User: What is the target, and where does the binder sit on it?

Reply: It is a Tctex-1 family protein from Parabasalia, possibly just one domain of it. The site spans a β-sheet and an adjacent helix. Every structure and outcome here is a computed prediction, with no binding measurements behind it.

User: Here is the target sequence: MSAPKFETDAVRSITDQSIQSTLNNQVYDHSAVNKWSSEILEMTLRTLCERFPAYKFVSQCLILQKAGGGLHVSSSCYWDSNSDGMVTVRWENESMHCIVSIYGLAVQ

And the starting design, a 69-residue minibinder: PKRKPPKVEVEFEIPPNADYSIETAAINKKGKLTKAKKAEKKGLSIEAANELLAKMVAEAAEEDEEEEQ

In silico complex, binder last:
């Protein structure tokens, strides 16, 4: 019996598609941004759960207005398990950044 | 042996006047979605959101079997 493998490229692709379907052609709108973050998280997590039933997932979504300054993101995670993993997906358009991180924890 | 909880460290360097939204959510193997926000108001602080993220990741790593029906 082999442990499940965290499929980084698939997780990234699923996440990117969720961001695109929600934010494509949108302009930052602070009254809508909480709705957008909730939609991205729900779409992403439900797809991941369906696709990778051997995992639990935690995800964080940041949507940030572009306001002339830069955005720096640093993240790290120390895993004690060979099957756990994380990925960070960065997306942007002319008015905003979106950073979604995914943490996958293999079911034992 | 019991897995050791993962350690999560996240830092965002954000322009001080930019508006933002940050939200954390989790889903278990049964498809139960849990969303965690600190406040009913606009915007969860970055620091609080990152603390919550670390907590949710650690909880997901630890107690899977006790949630089983």
């Amino acid at each position: 019996m082999s442990a499940p493998k965290f499929e980084t490229d698939a997780v990234r692709s699923i996440t990117d598609q969720s961001i695109q379907s929600t934010l494509n052609n949108q302009v930052y709108d602070h009254s809508a941004v909480n709705k957008w973050s909730s939609e991205i998280l729900e779409m992403t997590l439900r797809t991941l759960c369906e696709r990778f039933p051997a995992y639990k997932f935690v995800s964080q979504c940041l949507i940030l207005q572009k306001a002339g300054g830069g955005l720096h993101v640093s993240s790290s995670c120390y895993w004690d398990s060979n099957s756990d993993g994380m990925v960070t997906v960065r997306w942007e358009n002319e008015s905003m950044h979106c950073i979604v991180s995914i943490y996958g924890l293999a079911v034992q | 042996p019991k897995r050791k909880p993962p350690k999560v460290e996240v830092e965002f360097e954000i322009p001080p006047n930019a508006d933002y939204s940050i939200e954390t959510a989790a889903i278990n193997k049964k498809g139960k979605l849990t969303k965690a926000k600190k406040a009913e108001k606009k915007g969860l602080s970055i620091e609080a959101a990152n603390e919550l993220l670390a907590k949710m990741v650690a909880e997901a790593a630890e107690e899977d079997e006790e949630e089983e029906q």

How do they fit together?

Reply: The binder's first strand pairs with target residues H72 to Y78. Its second pairs with F57 to I63 and leans against the target helix bearing L41 and L45. The binder's own helix crosses target V58, Y103 and L105. Mutated positions always belong to the binder, and their contact partners to the target.

User: What happens with R3->N, K35->D and A61->Q? R3 and K35 form salt bridges with target D84 and E42, while A61 grazes K56 and L105.

Reply: The variant ranks worse than the start. Both bridges vanish, N3 only brushes D80, and D35 and Q61 find no lasting partner. Losing the charge pairs is a plausible cause, though the three mutations cannot be separated.

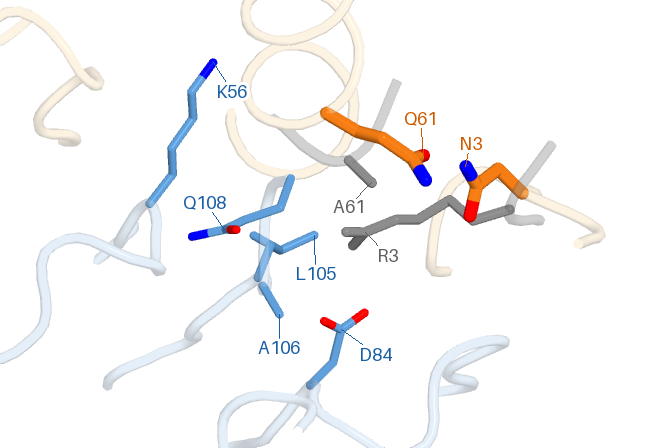
R3->N and A61->Q near target K56, D84, L105 and A106, with old side chains gray, new ones orange and target residues blue. The close-ups each come from a single predicted structure, whose polar contacts are dashed; the description keeps to bonds found in a majority of the models.

User: And E23->L with D64->A? E23 hydrogen-bonds to target S37 and S38 and touches L41; D64 pairs with K56.

Reply: Predicted affinity increases, making this the best design so far, and both mutations carry forward. L23 lies against S37, S38 and L41, keeping the backbone bond to C61. A64 meets V107, and binder E67 takes over the bridge to K56. Removing an acid from a partly nonpolar spot near target E42 may help, but either mutation could be responsible.

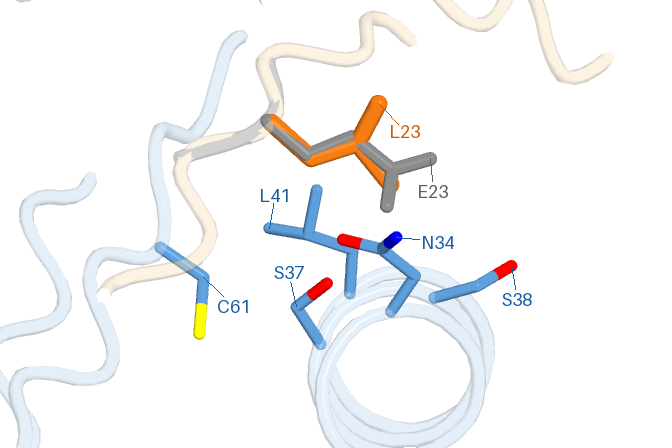
E23->L beside target S37, S38, L41 and C61.

User: What about S21->V, L53->A and A61->V? S21 hydrogen-bonds to target N34 and S37, L53 rests on Q60 and Y103, and A61 on L105.

Reply: This ranks far worse. V21 cannot make those side-chain bonds, and A53 no longer reaches Y103, while V61 still meets L105. The lost polar bonds and thinner packing probably both cost something.

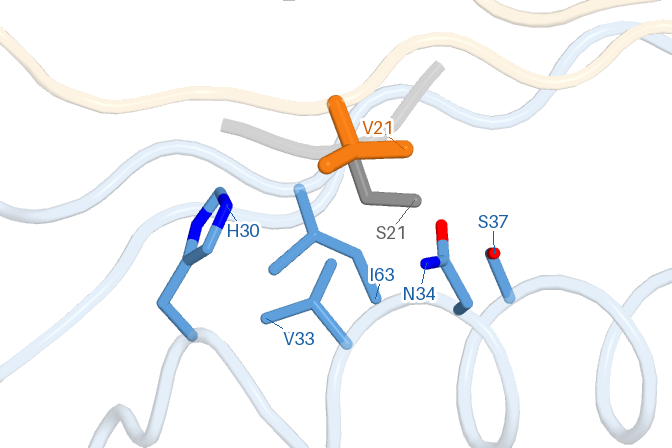
S21->V near target V33, N34, S37 and I63.

User: How do I27->V and N50->D fare? I27 nestles against target L45, R46 and C49, and N50 hydrogen-bonds to Q60.

Reply: Predicted affinity decreases. The shorter V27 loses R46, as does the backbone of binder G31, and D50 drops its bond to Q60. Valine may underfill this patch, although the new charge could also contribute.

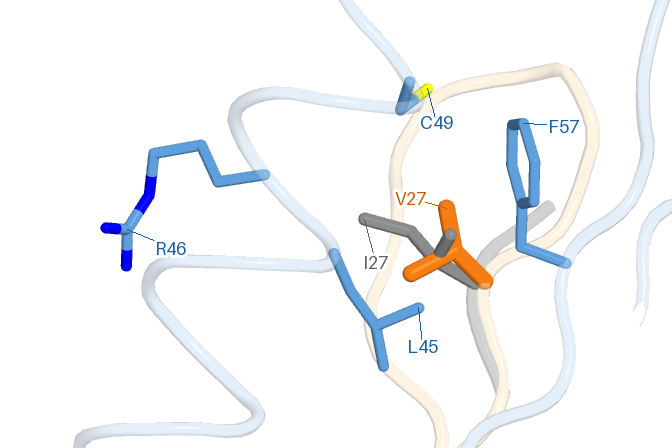
I27->V among target L45, R46, C49 and F57.

User: Take R3->Y, A25->Q and L33->W. R3 bridges to target D84, A25 touches L41, and L33 lies on E42 and L45.

Reply: Together they rank worse. Y3 rests on D80 without the bridge, Q25 adds L45, and W33 keeps the same partners. Binder K35 loses S38 and E42, perhaps because the larger side chains crowd it away from the target helix.

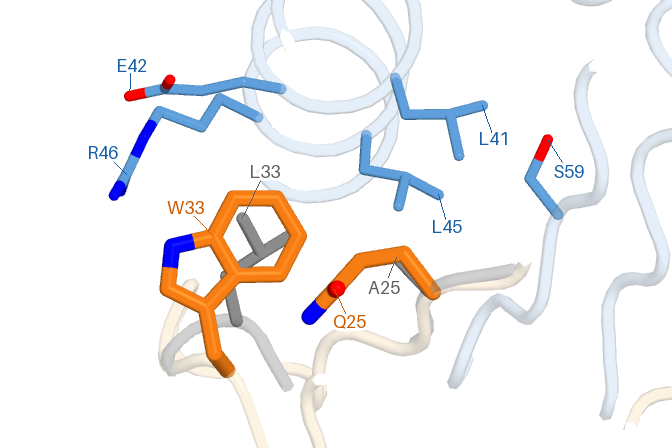
A25->Q and L33->W against target L41, E42, L45 and S59.

User: What does V10->I do alone? V10 sits against target S75.

Reply: The ranking is about the same, so V10 stays. I10 also meets S75, and its extra carbon finds no new partner.

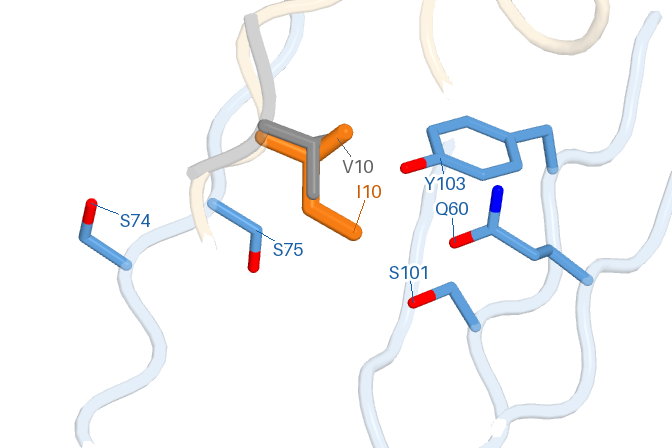
V10->I near target S74, S75 and Y103.

User: And E13->M with L23->R? E13 pairs with target H72, while L23 covers S37, S38 and L41.

Reply: Predicted affinity hardly changes, and neither is kept. M13 preserves the H72 contacts, and R23 trades L41 for a hydrogen bond to S38. Position 23 apparently need not be hydrophobic, which fits the idea that shedding its negative charge matters more.

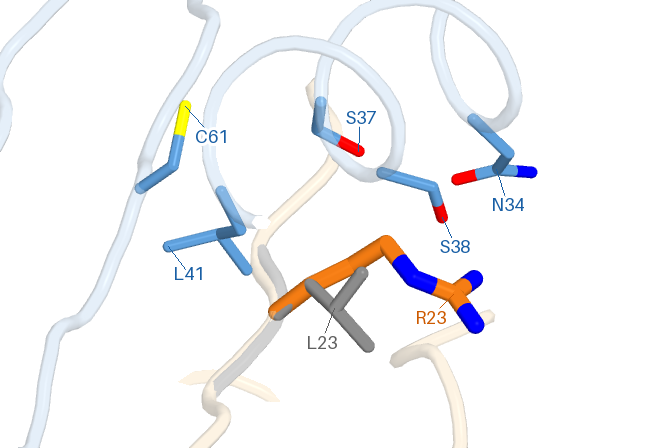
L23->R beside target S37, S38, L41 and C61.

User: What about K29->R? This loop lysine only skims target C49 and P53.

Reply: It ranks better and joins the best design so far. R29 hydrogen-bonds to the backbone of P53 and lies against K56 and V107. The charge is unchanged, so the gain likely comes from arginine's reach and its broad, hydrogen-bonding tip.

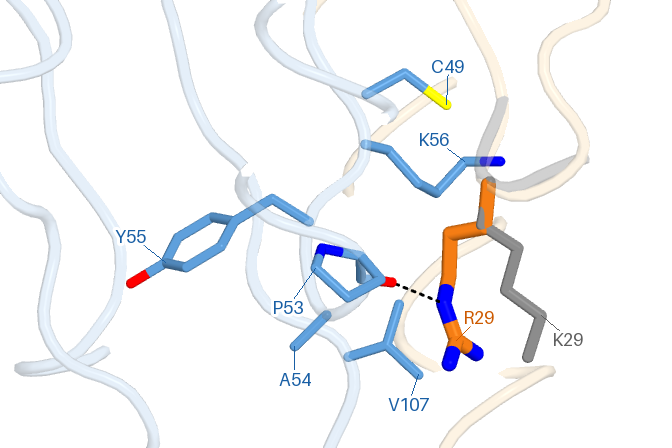
K29->R near target P53, K56 and V107.

User: Does T24->N change anything? T24 makes only glancing contact with target L41 and V58 to Q60.

Reply: The variant ranks about level, and T24 remains. N24 hydrogen-bonds to Q60, but threonine does so too in several other variants, so the bond may add little.

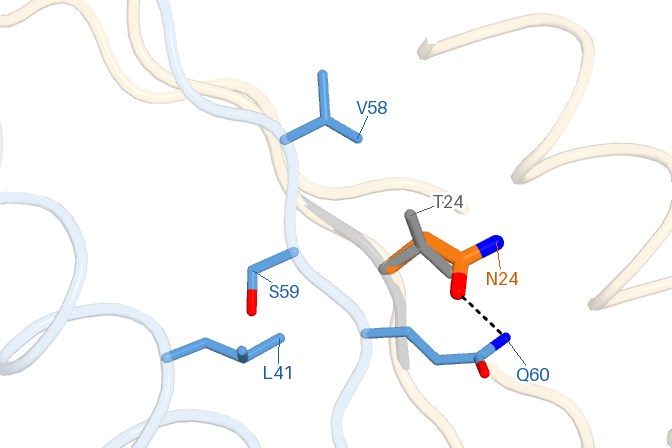
T24->N near target V58, S59 and Q60.

User: How about F12->Y and S21->H? F12 rests on target L62 and V73, and S21 bonds to N34 and S37.

Reply: Predicted affinity holds steady, so neither carries forward. H21 keeps both hydrogen bonds, unlike valine, suggesting that polar character counts here. Y12 adds I99 and a bond to Q60, but binder N50 loses its own bond to Q60, possibly an even trade.

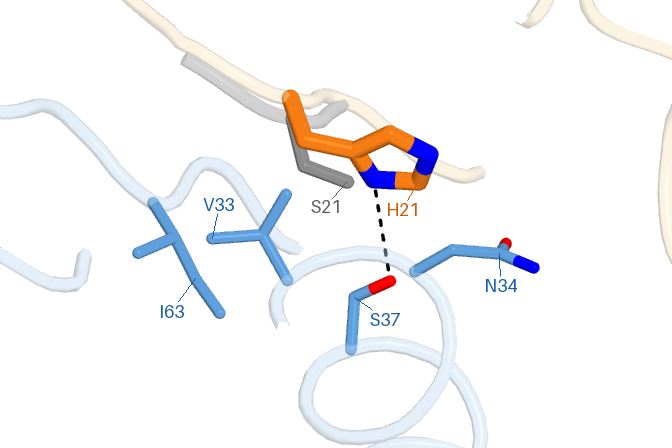
S21->H beside target V33, N34, S37 and I63.

User: What do V8->W and N28->W do? V8 touches target C77 and Y103, while N28 grazes C49 and K56.

Reply: Predicted affinity decreases sharply. W8 has the same partners as valine, and W28 remains peripheral. Nearby, binder I27 and G31 lose R46, and R29 loses its bond to P53. The added bulk seems to unsettle that turn, though neither tryptophan can be singled out.

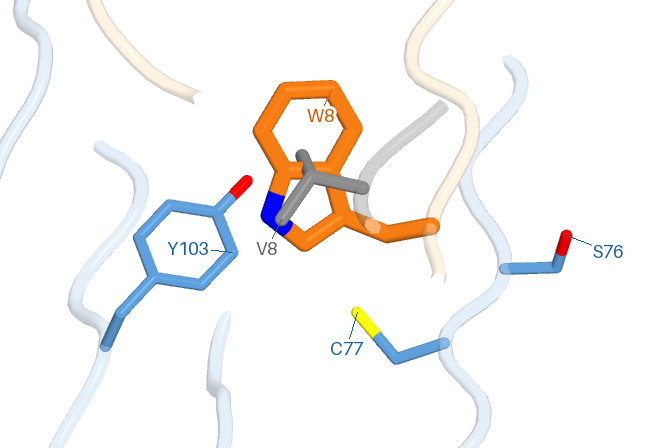
V8->W near target S76, C77 and Y103.

User: Consider F12->L, Y20->I and R29->E. F12 meets target L62 and V73, Y20 covers L62 and L64, and R29 bonds to P53.

Reply: The combination ranks worse. L12 and I20 keep those nonpolar partners, but position 20 loses a backbone bond to Y28. E29 gives up P53 for a salt bridge with K56. That bridge apparently does not make up for the lost bonds and smaller side chains.

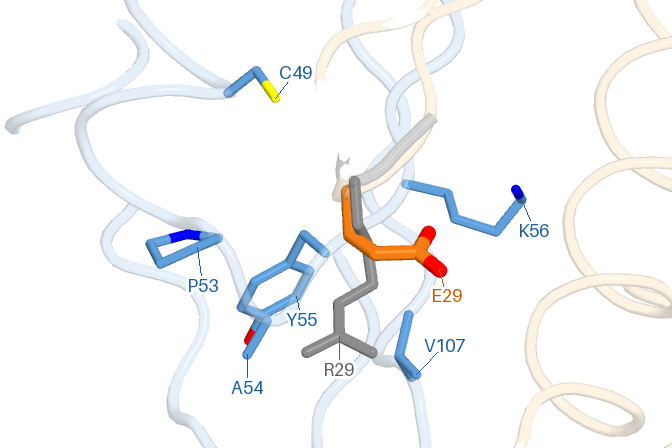
R29->E near target P53, K56 and V107.

User: And Y20->W alone? Besides covering target L62 and L64, Y20 has that backbone bond to Y28.

Reply: There is little change in rank, and Y20 stays. W20 retains only L64, and neighboring binder residues shed contacts too. The contacts do not explain why this costs so little.

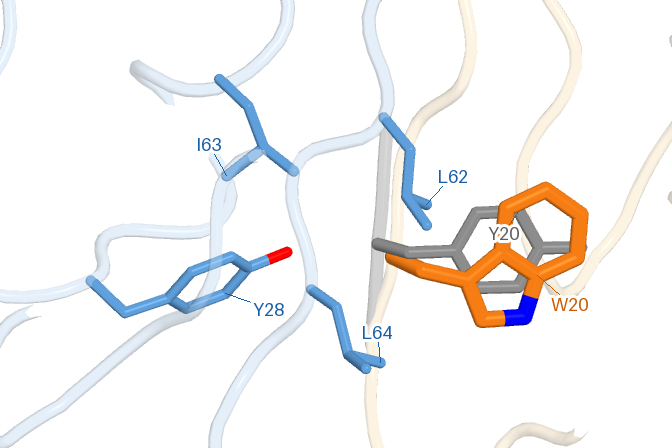
Y20->W near target Y28, L62 and L64.

User: What about A25->T with I27->L? A25 touches target L41; I27 meets L45, R46 and C49 and pairs with F57.

Reply: This one ranks far worse. T25 keeps L41 and adds a bond to S59, but L27 loses R46 and the backbone pairing with F57, and binder R29 lets go of P53 and V107. Isoleucine's branching near the backbone suits a strand, so leucine may loosen this end, although T25 could share the blame.

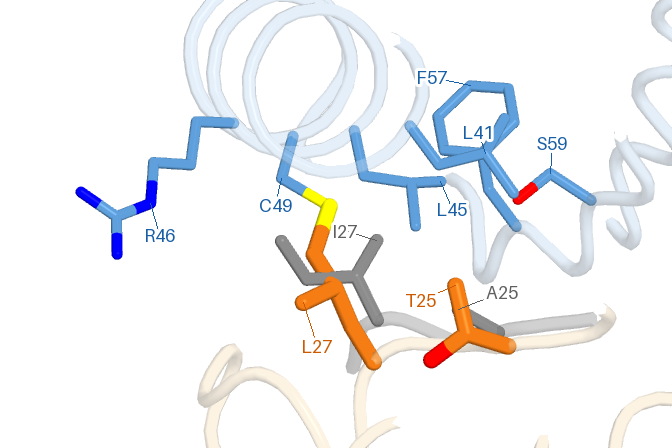
A25->T and I27->L beside target L41, L45, R46, C49 and F57.

User: How do V8->S, V10->L and L33->V fare? V8 touches target C77 and Y103, V10 touches S75, and L33 spans E42 and L45.

Reply: Predicted affinity decreases. S8 adds a hydrogen bond to Y103 and L10 still meets S75, but V33 leaves E42 and L45 for R46. Reduced cover on the target helix and the loss of two strand-favoring valines are both possible reasons.

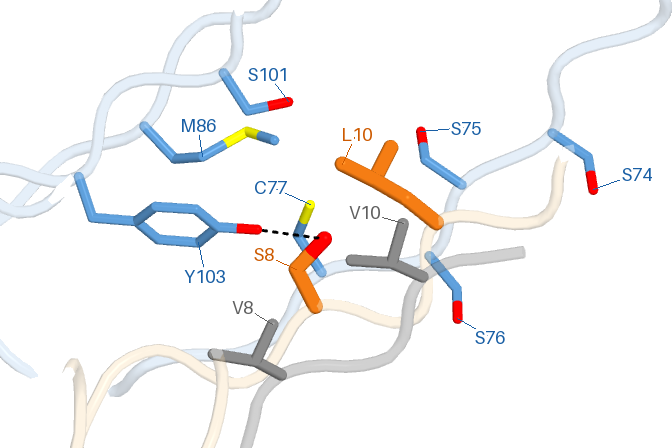
V8->S and V10->L near target S75, C77 and Y103.

User: What of F12->L with R29->V? F12 lies on target L62 and V73, and R29 reaches P53, K56 and V107.

Reply: The pair ranks worse. L12 holds only V73, and V29 only V107. Losing arginine's backbone bond is a likely cost, given its earlier gain over lysine, but leucine may contribute as well.

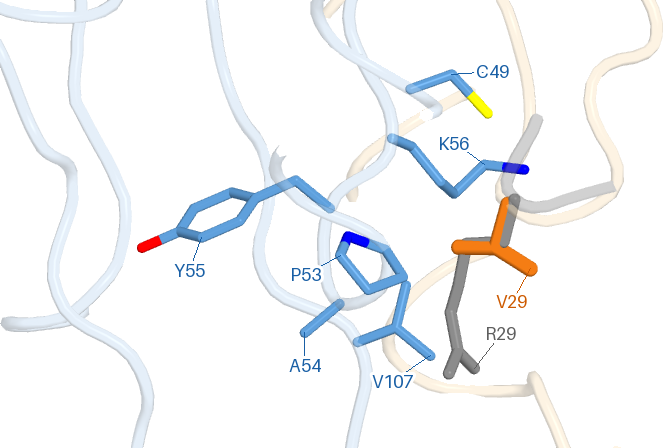
R29->V near target P53, K56 and V107.

User: And F12->M by itself, replacing the ring that rests on target L62 and V73?

Reply: Predicted affinity is essentially unchanged, and F12 stays. M12 reaches both residues, so a long, flexible nonpolar chain seems able to stand in for the ring.

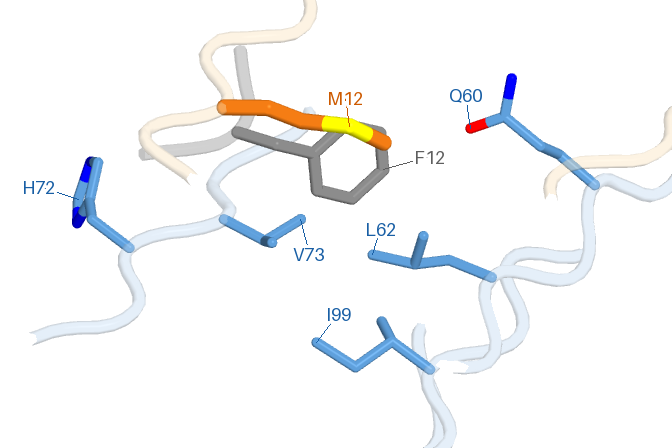
F12->M among target L62, V73 and I99.

User: What happens with K7->E, E9->H and E68->S? K7 and E9 pair through their backbones with target Y78 and S76, and E68 skims V107 and Q108.

Reply: The variant ranks better, and all three carry forward. E7 and H9 keep the same backbone bonds, while S68 hydrogen-bonds to the backbone of Q108. That bond may help secure the binder's helix, but the contacts do not show what the two strand mutations contribute.

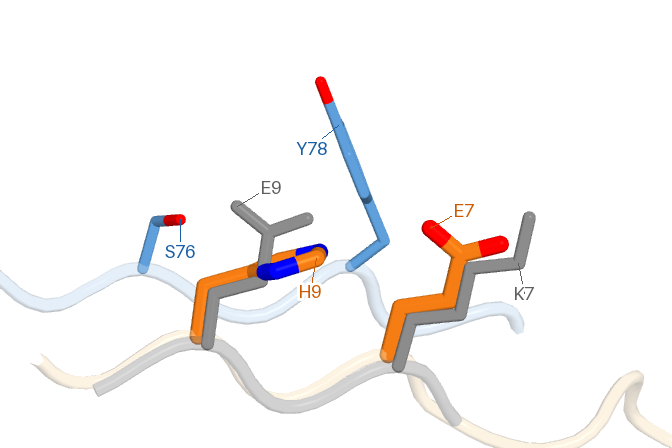
K7->E and E9->H alongside target S76 and Y78.

User: Which design comes out best overall?

Reply: That one, which ranks far better than the start and has a confidently predicted interface. It carries K7->E, E9->H, E23->L, K29->R, D64->A and E68->S.

Its sequence is: PKRKPPEVHVEFEIPPNADYSILTAAINRKGKLTKAKKAEKKGLSIEAANELLAKMVAEAAEEAEEESQ

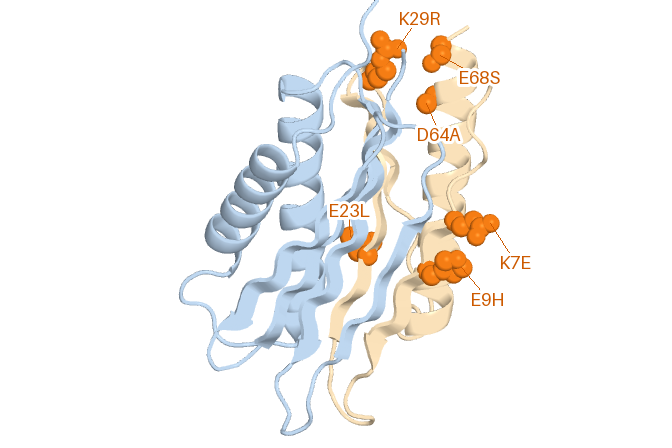
The final complex, with the target pale blue, the binder pale orange and side chains that differ from the start as orange spheres.

User: So what does this target want from a binder?

Reply: The predictions favor two paired strands, at binder positions 7 to 13 and 21 to 27, supported by well-fitted nonpolar side chains. These include valine at 8, isoleucine at 27 and leucine at 33 by target L45, and leucine at 53 on Y103. Position 12 accepts phenylalanine, tyrosine or methionine over L62 and V73, and position 23 takes leucine or arginine.

Among polar positions, they favor arginine at 29 for the backbone of target P53, the clearest single gain. They also favor serine or histidine at 21 for N34 and S37, and positive charges at 3 and 35 for D84 and E42. Alanine at 64 and serine at 68 appear in improved variants.

They disfavor variants that break those salt bridges, reshape I27, replace R29, or add bulk at 8, 25, 28 or 33. Most of that evidence comes from combined mutations, so individual positions are less certain than the overall pattern.